Side-chain substitutions in a minibinder against a helix-turn-helix protein

A phenylalanine near the C-terminus presents its aromatic ring at the site studied here, on a helix-turn-helix domain-containing protein from Rhodospirillales. The binder is a 66-residue helical minibinder. All structures and outcomes are computed rather than measured, with the effect of each substitution inferred from a prediction of the interface.

Target sequence: MGFLMSMDESPSHAAANLAKSGRIVGFQINSARQERNLTRRDLGDLLGVSPEQVERYETGEEAVPAGKLYRISELFGLPVTDFFRQPD

Starting binder sequence: GPSPKSDKEILNHIFNELKALPKGEFLSRSILFAEKLDLVADTFSPEDRALAEKQKATLKKLRAAA

Folding the sequences together gives this model.
């Protein structure tokens, strides 16, 4: 709590917005991966990253680079913009 | 499979996909794309970062006009 308590007008508000975007993209990657019966290791092998890094992408702990997001869209046959769809 | 795309081509591809969306989807998804560009800005060359900034500004104008 003390980490974010002091400044309303500042980077902490922007950081919260960025974290939301990362969580939404990550949620959509996770959902599309599971729909195709792929493990995180399967997707990691296709992207050249570890399954732990796939997990960080999917939770929003690590931002997905644009190139990897585009490659995911190609692998899954989905428009890139589907990954920016808000969850139901 | 398709040939690899440069970061510039990828950014332009996504930008064009967003513009083709119905208004309600455009409004929500373009905001999230702009936020994602900020999240990954350090992965871009200076030229691609400048492109990303121009795209964000253009999307903001298009949302205001929607």
């Amino acid at each position: 709590m003390g980490f974010l308590m002091s400044m309303d007008e500042s980077p902490s508000h922007a950081a919260a917005n960025l974290a939301k975007s990362g969580r939404i993209v990550g949620f959509q990657i996770n959902s599309a991966r599971q729909e195709r019966n792929l493990t995180r290791r399967d997707l990691g092998d296709l992207l050249g990253v570890s399954p732990e890094q796939v997990e960080r992408y999917e939770t929003g702990e690590e931002a997905v680079p644009a190139g990897k997001l585009y490659r995911i869209s190609e692998l899954f046959g989905l428009p890139v913009t589907d990954f920016f769809r808000q969850p139901d | 499979g398709p040939s690899p795309k440069s970061d510039k081509e990828i950014l332009n591809h996504i930008f064009n996909e967003l513009k083709a969306l119905p208004k309600g989807e455009f409004l929500s998804r373009s905001i999230l794309f702009a936020e994602k560009l900020d999240l990954v800005a350090d992965t871009f060359s200076p030229e691609d970062r400048a492109l990303a900034e121009k795209q964000k500004a253009t999307l903001k104008k298009l949302r205001a006009a929607a």

In the starting model, the binder's first helix lies against the target's Ala66, Tyr70 and Pro79 to Thr81. Its second helix surrounds the target's Phe84 and extends to Ser21 and Leu18. Each trial modifies the current lead, initially the starting design, and is compared with it.

The first trial introduces Pro2→Lys/Glu17→Met/Glu35→Phe, and predicted affinity falls sharply. In the lead, the binder's Glu17 hydrogen-bonds to the backbone of the target's Val80 and Thr81 and to the Thr81 side chain. Glu35 rests on the target's Ser21, and Pro2 has no steady contact. Methionine cannot replace a carboxylate in such a network, a plausible cause, although the variant has no reliable pose and the substitutions cannot be separated.

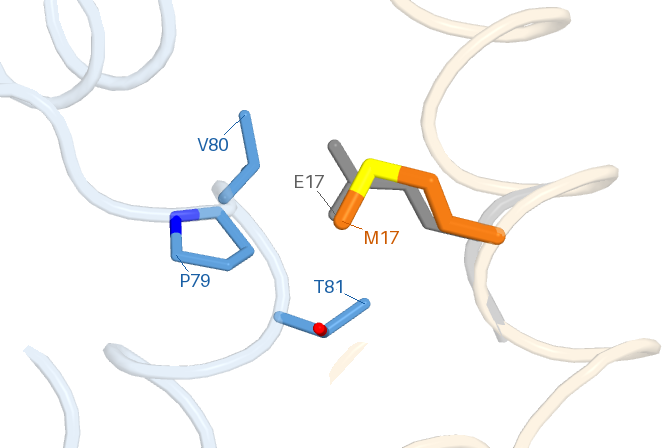
Glu17→Met, overlaid on the earlier pose near target Pro79, Val80 and Thr81, with the old side chain gray, the new one orange and target residues blue. The close-ups each come from a single predicted structure, whose polar contacts are dashed; the text follows the consensus of the predictions, so the two can differ.

With Arg29→Ala/Leu32→Asn/Ala57→Lys, predicted binding is reduced. Arg29, on the binder's second helix, forms a salt bridge with the target's Asp82 and a hydrogen bond to its Thr81 backbone, while Leu32 covers target Ser21, Ile24 and Phe84. Alanine can supply neither polar interaction, and asparagine offers less nonpolar surface. Either loss could matter more than the change at Ala57, away from the interface, but the variant's placement is uncertain.

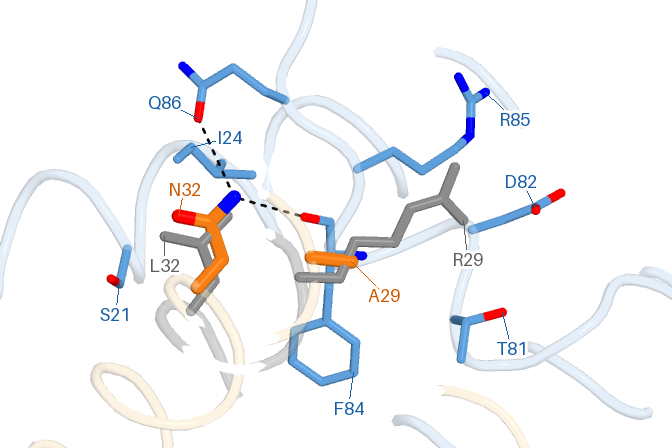
Leu32→Asn and Arg29→Ala, with target Ser21, Ile24, Thr81, Asp82 and Phe84.

On its own, Phe33→His is predicted to be very harmful. The binder's Phe33 lies against the target's Phe84, and with histidine no dependable pose emerges. A smaller, more polar ring appears to be a poor partner for this hydrophobic side chain.

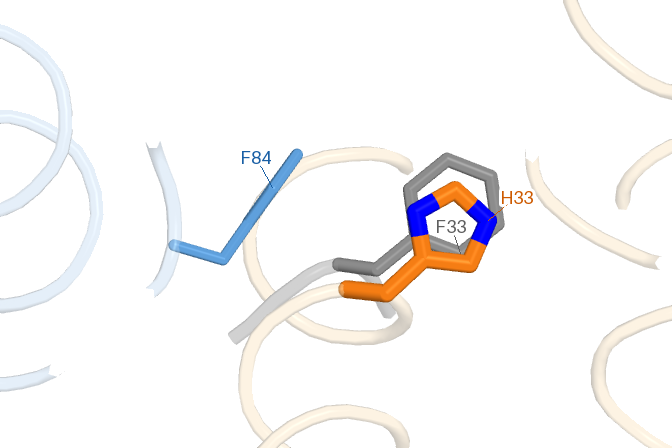
Phe33→His beside target Phe84.

Lys36→Pro follows, and predicted affinity falls steeply. Lys36 reaches across the target's Leu69 and Phe84 to hydrogen-bond with the Val64 backbone. The variant cannot be placed with confidence. Proline lacks the amide hydrogen needed within a helix, so it may distort the binder's second helix as well as removing those contacts.

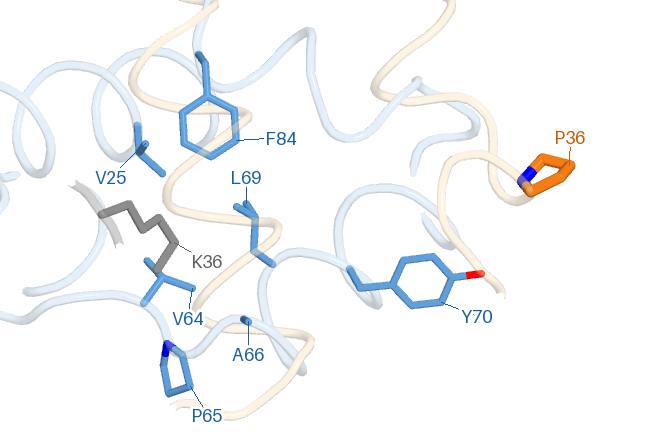
Lys36→Pro, overlaid on the earlier pose near target Val64, Leu69 and Phe84.

Under Glu17→Phe/Arg29→Asn/Phe33→Ile, predicted binding is greatly reduced. The set removes the binder's carboxylate beside target Thr81, its positive charge beside Asp82 and its ring beside Phe84. With no trustworthy pose, the loss cannot be apportioned among them.

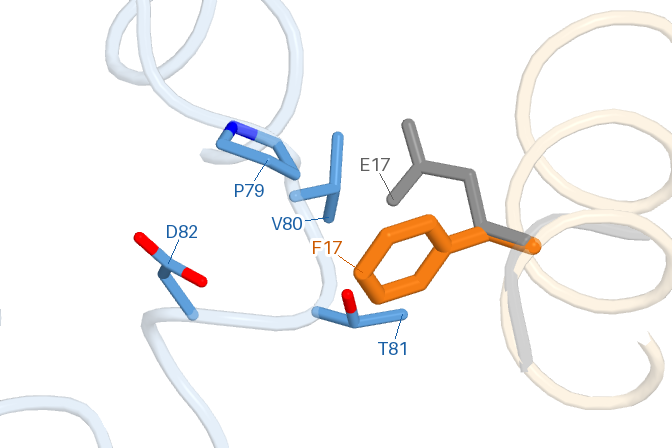
Glu17→Phe, overlaid on the earlier pose near target Pro79, Val80, Thr81 and Asp82.

The combination Leu21→Thr/Leu32→Met/Leu39→Met is predicted to be harmful. In the lead, these leucines touch the target at Thr81, around Ile24 and Phe84, and at Leu18, respectively. Threonine is shorter and methionine more flexible, so the fit may loosen, but the prediction settles on no clear arrangement.

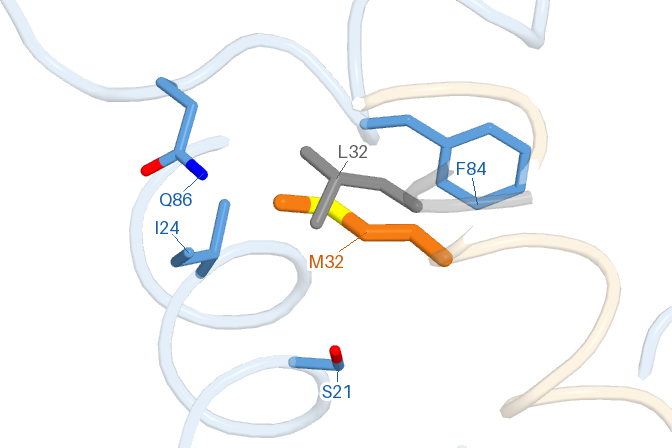
Leu32→Met among target Ser21, Ile24, Phe84 and Gln86.

When Lys5→Ala is made, predicted affinity falls markedly. Lys5, in the binder's N-terminal loop, lies on the target's Tyr70. Lysine's long carbon chain can cover an aromatic face that alanine would barely reach. That may explain the result, though the variant has no reliable pose and the effect is large for so peripheral a contact.

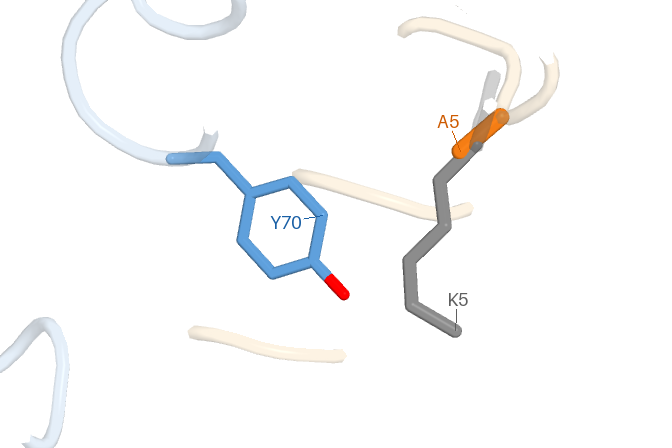
Lys5→Ala beside target Tyr70.

The next trial, Pro2→Leu/Leu11→Asn/Leu18→Ala, is predicted to be strongly harmful. Of these binder residues, only Leu18 steadily touches the target, at Thr81. Shortening it, or making the neighboring Leu11 polar, could also weaken the packing of the first helix. The modelled complex is too uncertain to distinguish these possibilities.

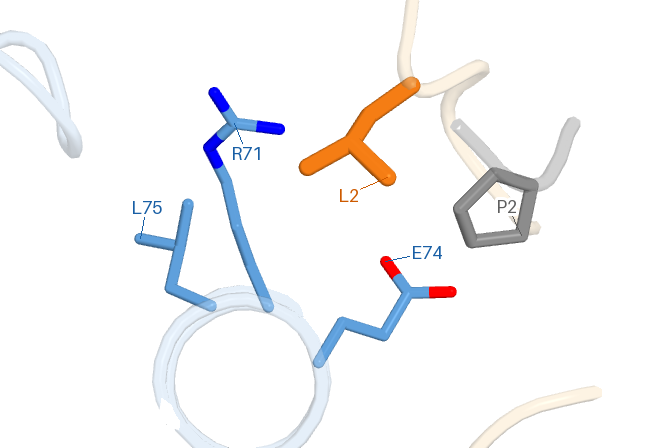
Pro2→Leu, overlaid on the earlier pose near target Arg71, Glu74 and Leu75.

With Phe33→Gln, predicted binding is much reduced. A flexible amide replaces the ring that meets the target's Phe84, and the pose becomes unreliable. Together with the histidine result, this suggests that the position needs a large nonpolar surface.

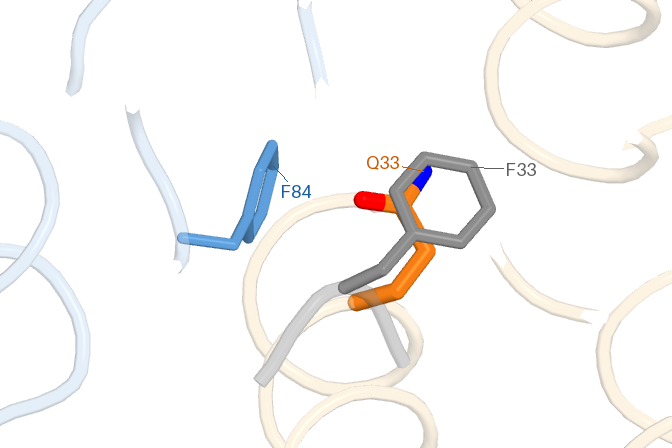
Phe33→Gln beside target Phe84.

With Leu27→Ile, predicted binding is improved. Neither side chain at this position in the binder's second helix makes steady contact with the target, so the contacts do not explain the gain. An effect on the binder's own packing is possible. The variant becomes the current lead.

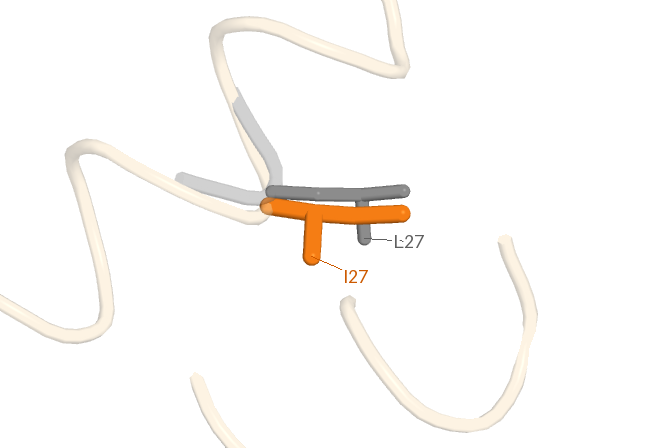
Leu27→Ile, with no target residue close enough to be drawn.

Leu18→Asp is tested next, and predicted affinity falls heavily. The binder's Leu18 normally rests on the target's Thr81, and the variant yields no credible pose. A short, charged side chain is probably costly to bury where leucine sat.

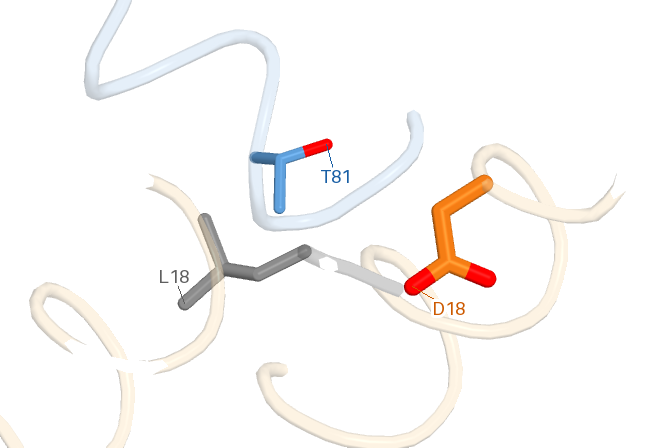
Leu18→Asp, overlaid on the earlier pose near target Thr81.

For Lys36→Gly, predicted affinity rises sharply. The binder loses the lysine's contacts with target Val64, Leu69 and Phe84, but keeps a backbone hydrogen bond to Ser21, and its Phe44 now meets target Ala66. Lysine's charge may have suited this largely nonpolar patch poorly, in which case glycine relieves the mismatch without the kink that proline can impose. Gly36 joins Ile27 in the current lead.

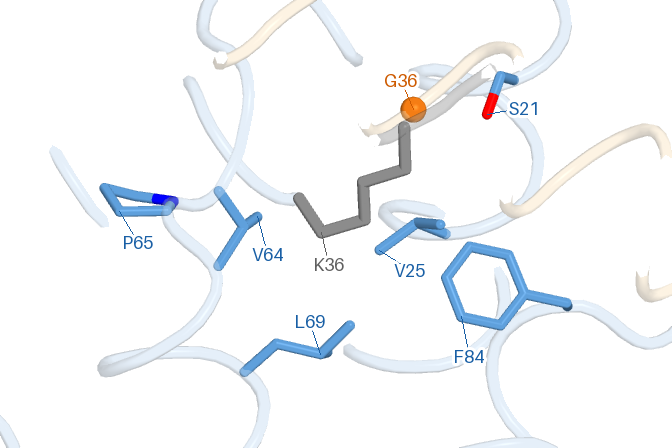
Lys36→Gly, with target Ser21, Val64, Leu69 and Phe84.

Together, Leu18→Met/Asp38→Tyr/Phe44→Leu are predicted to be very harmful. Met18 adds contact with the target's Phe84 and Tyr38 settles on the target's Leu18, but Leu44 loses touch with Ala66. The binder's Glu17 also gives up its packing on target Val80 and its hydrogen bond to the Thr81 side chain, and Gly36 loses its bond to Ser21. The new nonpolar contacts apparently fail to compensate, although no single substitution can be blamed.

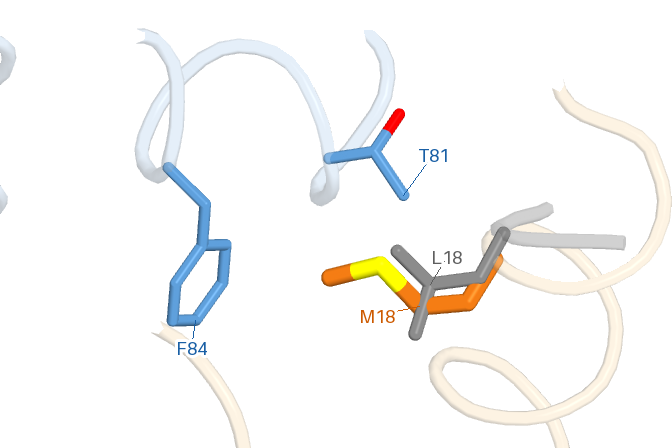
Leu18→Met beside target Thr81 and Phe84.

After Leu32→Ile, predicted affinity falls. Isoleucine still touches the target's Ile24 and Phe84, but no longer packs on or hydrogen-bonds to Ser21, and the pose shifts. The binder's Glu35 picks up a hydrogen bond to that serine and Ile14 reaches Phe84, while Gly36 loses its bond to Ser21 and Ile10 leaves target Ala66. Branching next to the backbone may disturb how the second helix sits.

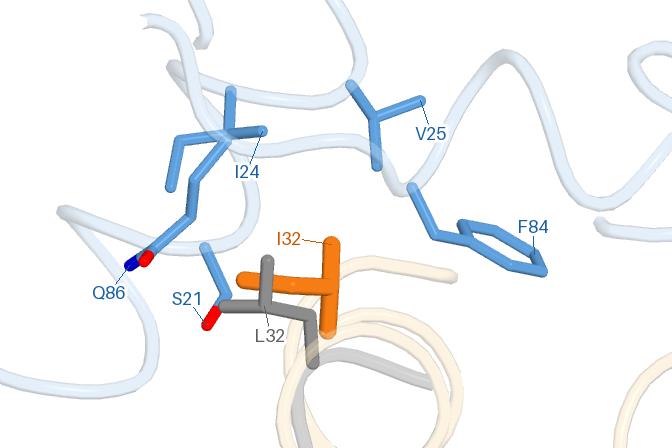
Leu32→Ile among target Ser21, Ile24, Phe84 and Gln86.

The set Leu32→His/Glu35→Tyr/Gly36→Trp is predicted to be helpful. His32 keeps the leucine's packing and hydrogen-bonds to the target's Ser21 and Gln86. Where Glu35 only grazed the target, Tyr35 lies across Asn17, Leu18 and Ser21 and hydrogen-bonds to Asn17. Trp36 covers target Ala66, Leu69 and Phe84 and restores the hydrogen bond to the Val64 backbone, now without a charge. Packing is lost between binder Glu17, Leu21 and Phe44 and target Val80, Thr81 and Ala66, respectively. Rings bearing polar groups seem to suit this mixed surface, but the credit belongs to the set, and all three enter the current lead.

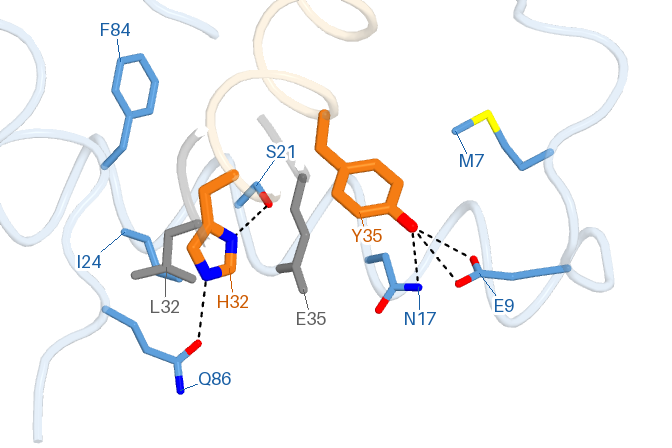
Leu32→His and Glu35→Tyr, with target Asn17, Ser21, Ile24, Phe84 and Gln86.

With Pro2→Ala, predicted binding is essentially unchanged. The binder's Pro2 only brushes the target's Glu74 and alanine makes no steady contact, so little is at stake. The lead keeps its proline.

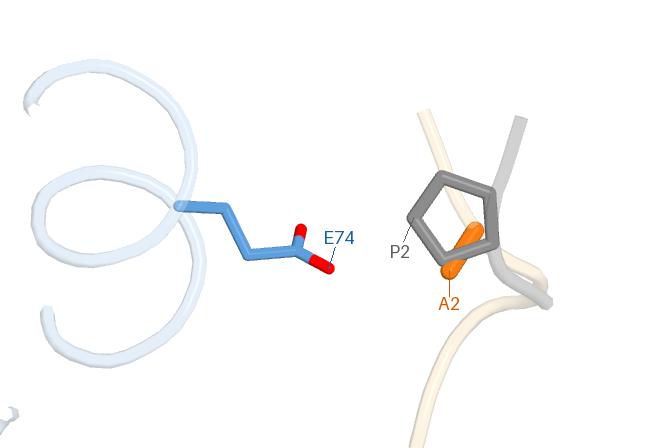
Pro2→Ala near target Glu74.

The best design overall carries Leu27→Ile/Leu32→His/Glu35→Tyr/Lys36→Trp, the last reached by way of glycine. Its predicted binding is greatly improved over the start, and its interface is modelled with confidence.

Final binder sequence: GPSPKSDKEILNHIFNELKALPKGEFISRSIHFAYWLDLVADTFSPEDRALAEKQKATLKKLRAAA

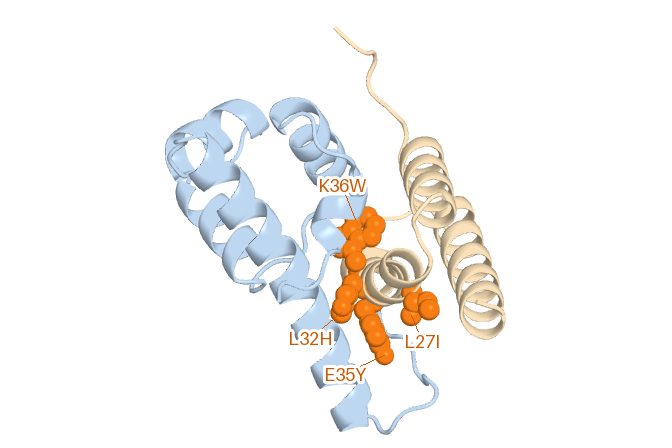
The whole final complex, with the target pale blue, the binder pale orange and the side chains that differ from the start as orange spheres.

The predictions favor a binder that encloses the target's Phe84 and forms hydrogen bonds around it. Binder position 33 is best served by phenylalanine. Position 36 does better uncharged, either as glycine or as a tryptophan that covers target Leu69 and bonds to the Val64 backbone. That tryptophan is favored in company with His32 and Tyr35, whose rings pack on the target while bonding to its Ser21, Gln86 and Asn17. Isoleucine is preferred at binder position 27 for reasons the interface does not show.

Elsewhere, the predictions favor keeping a long side chain at binder position 5, which covers target Tyr70 alongside Ile10 and His13, and a leucine at position 18 against target Thr81. The binder's Glu17 and Arg29 supply the polar contacts with target Val80, Thr81 and Asp82, and appear worth retaining, although they were only changed in combinations. The substitutions to avoid are polar residues at binder position 33, proline at 36, aspartate at 18, alanine at 5 and isoleucine at 32.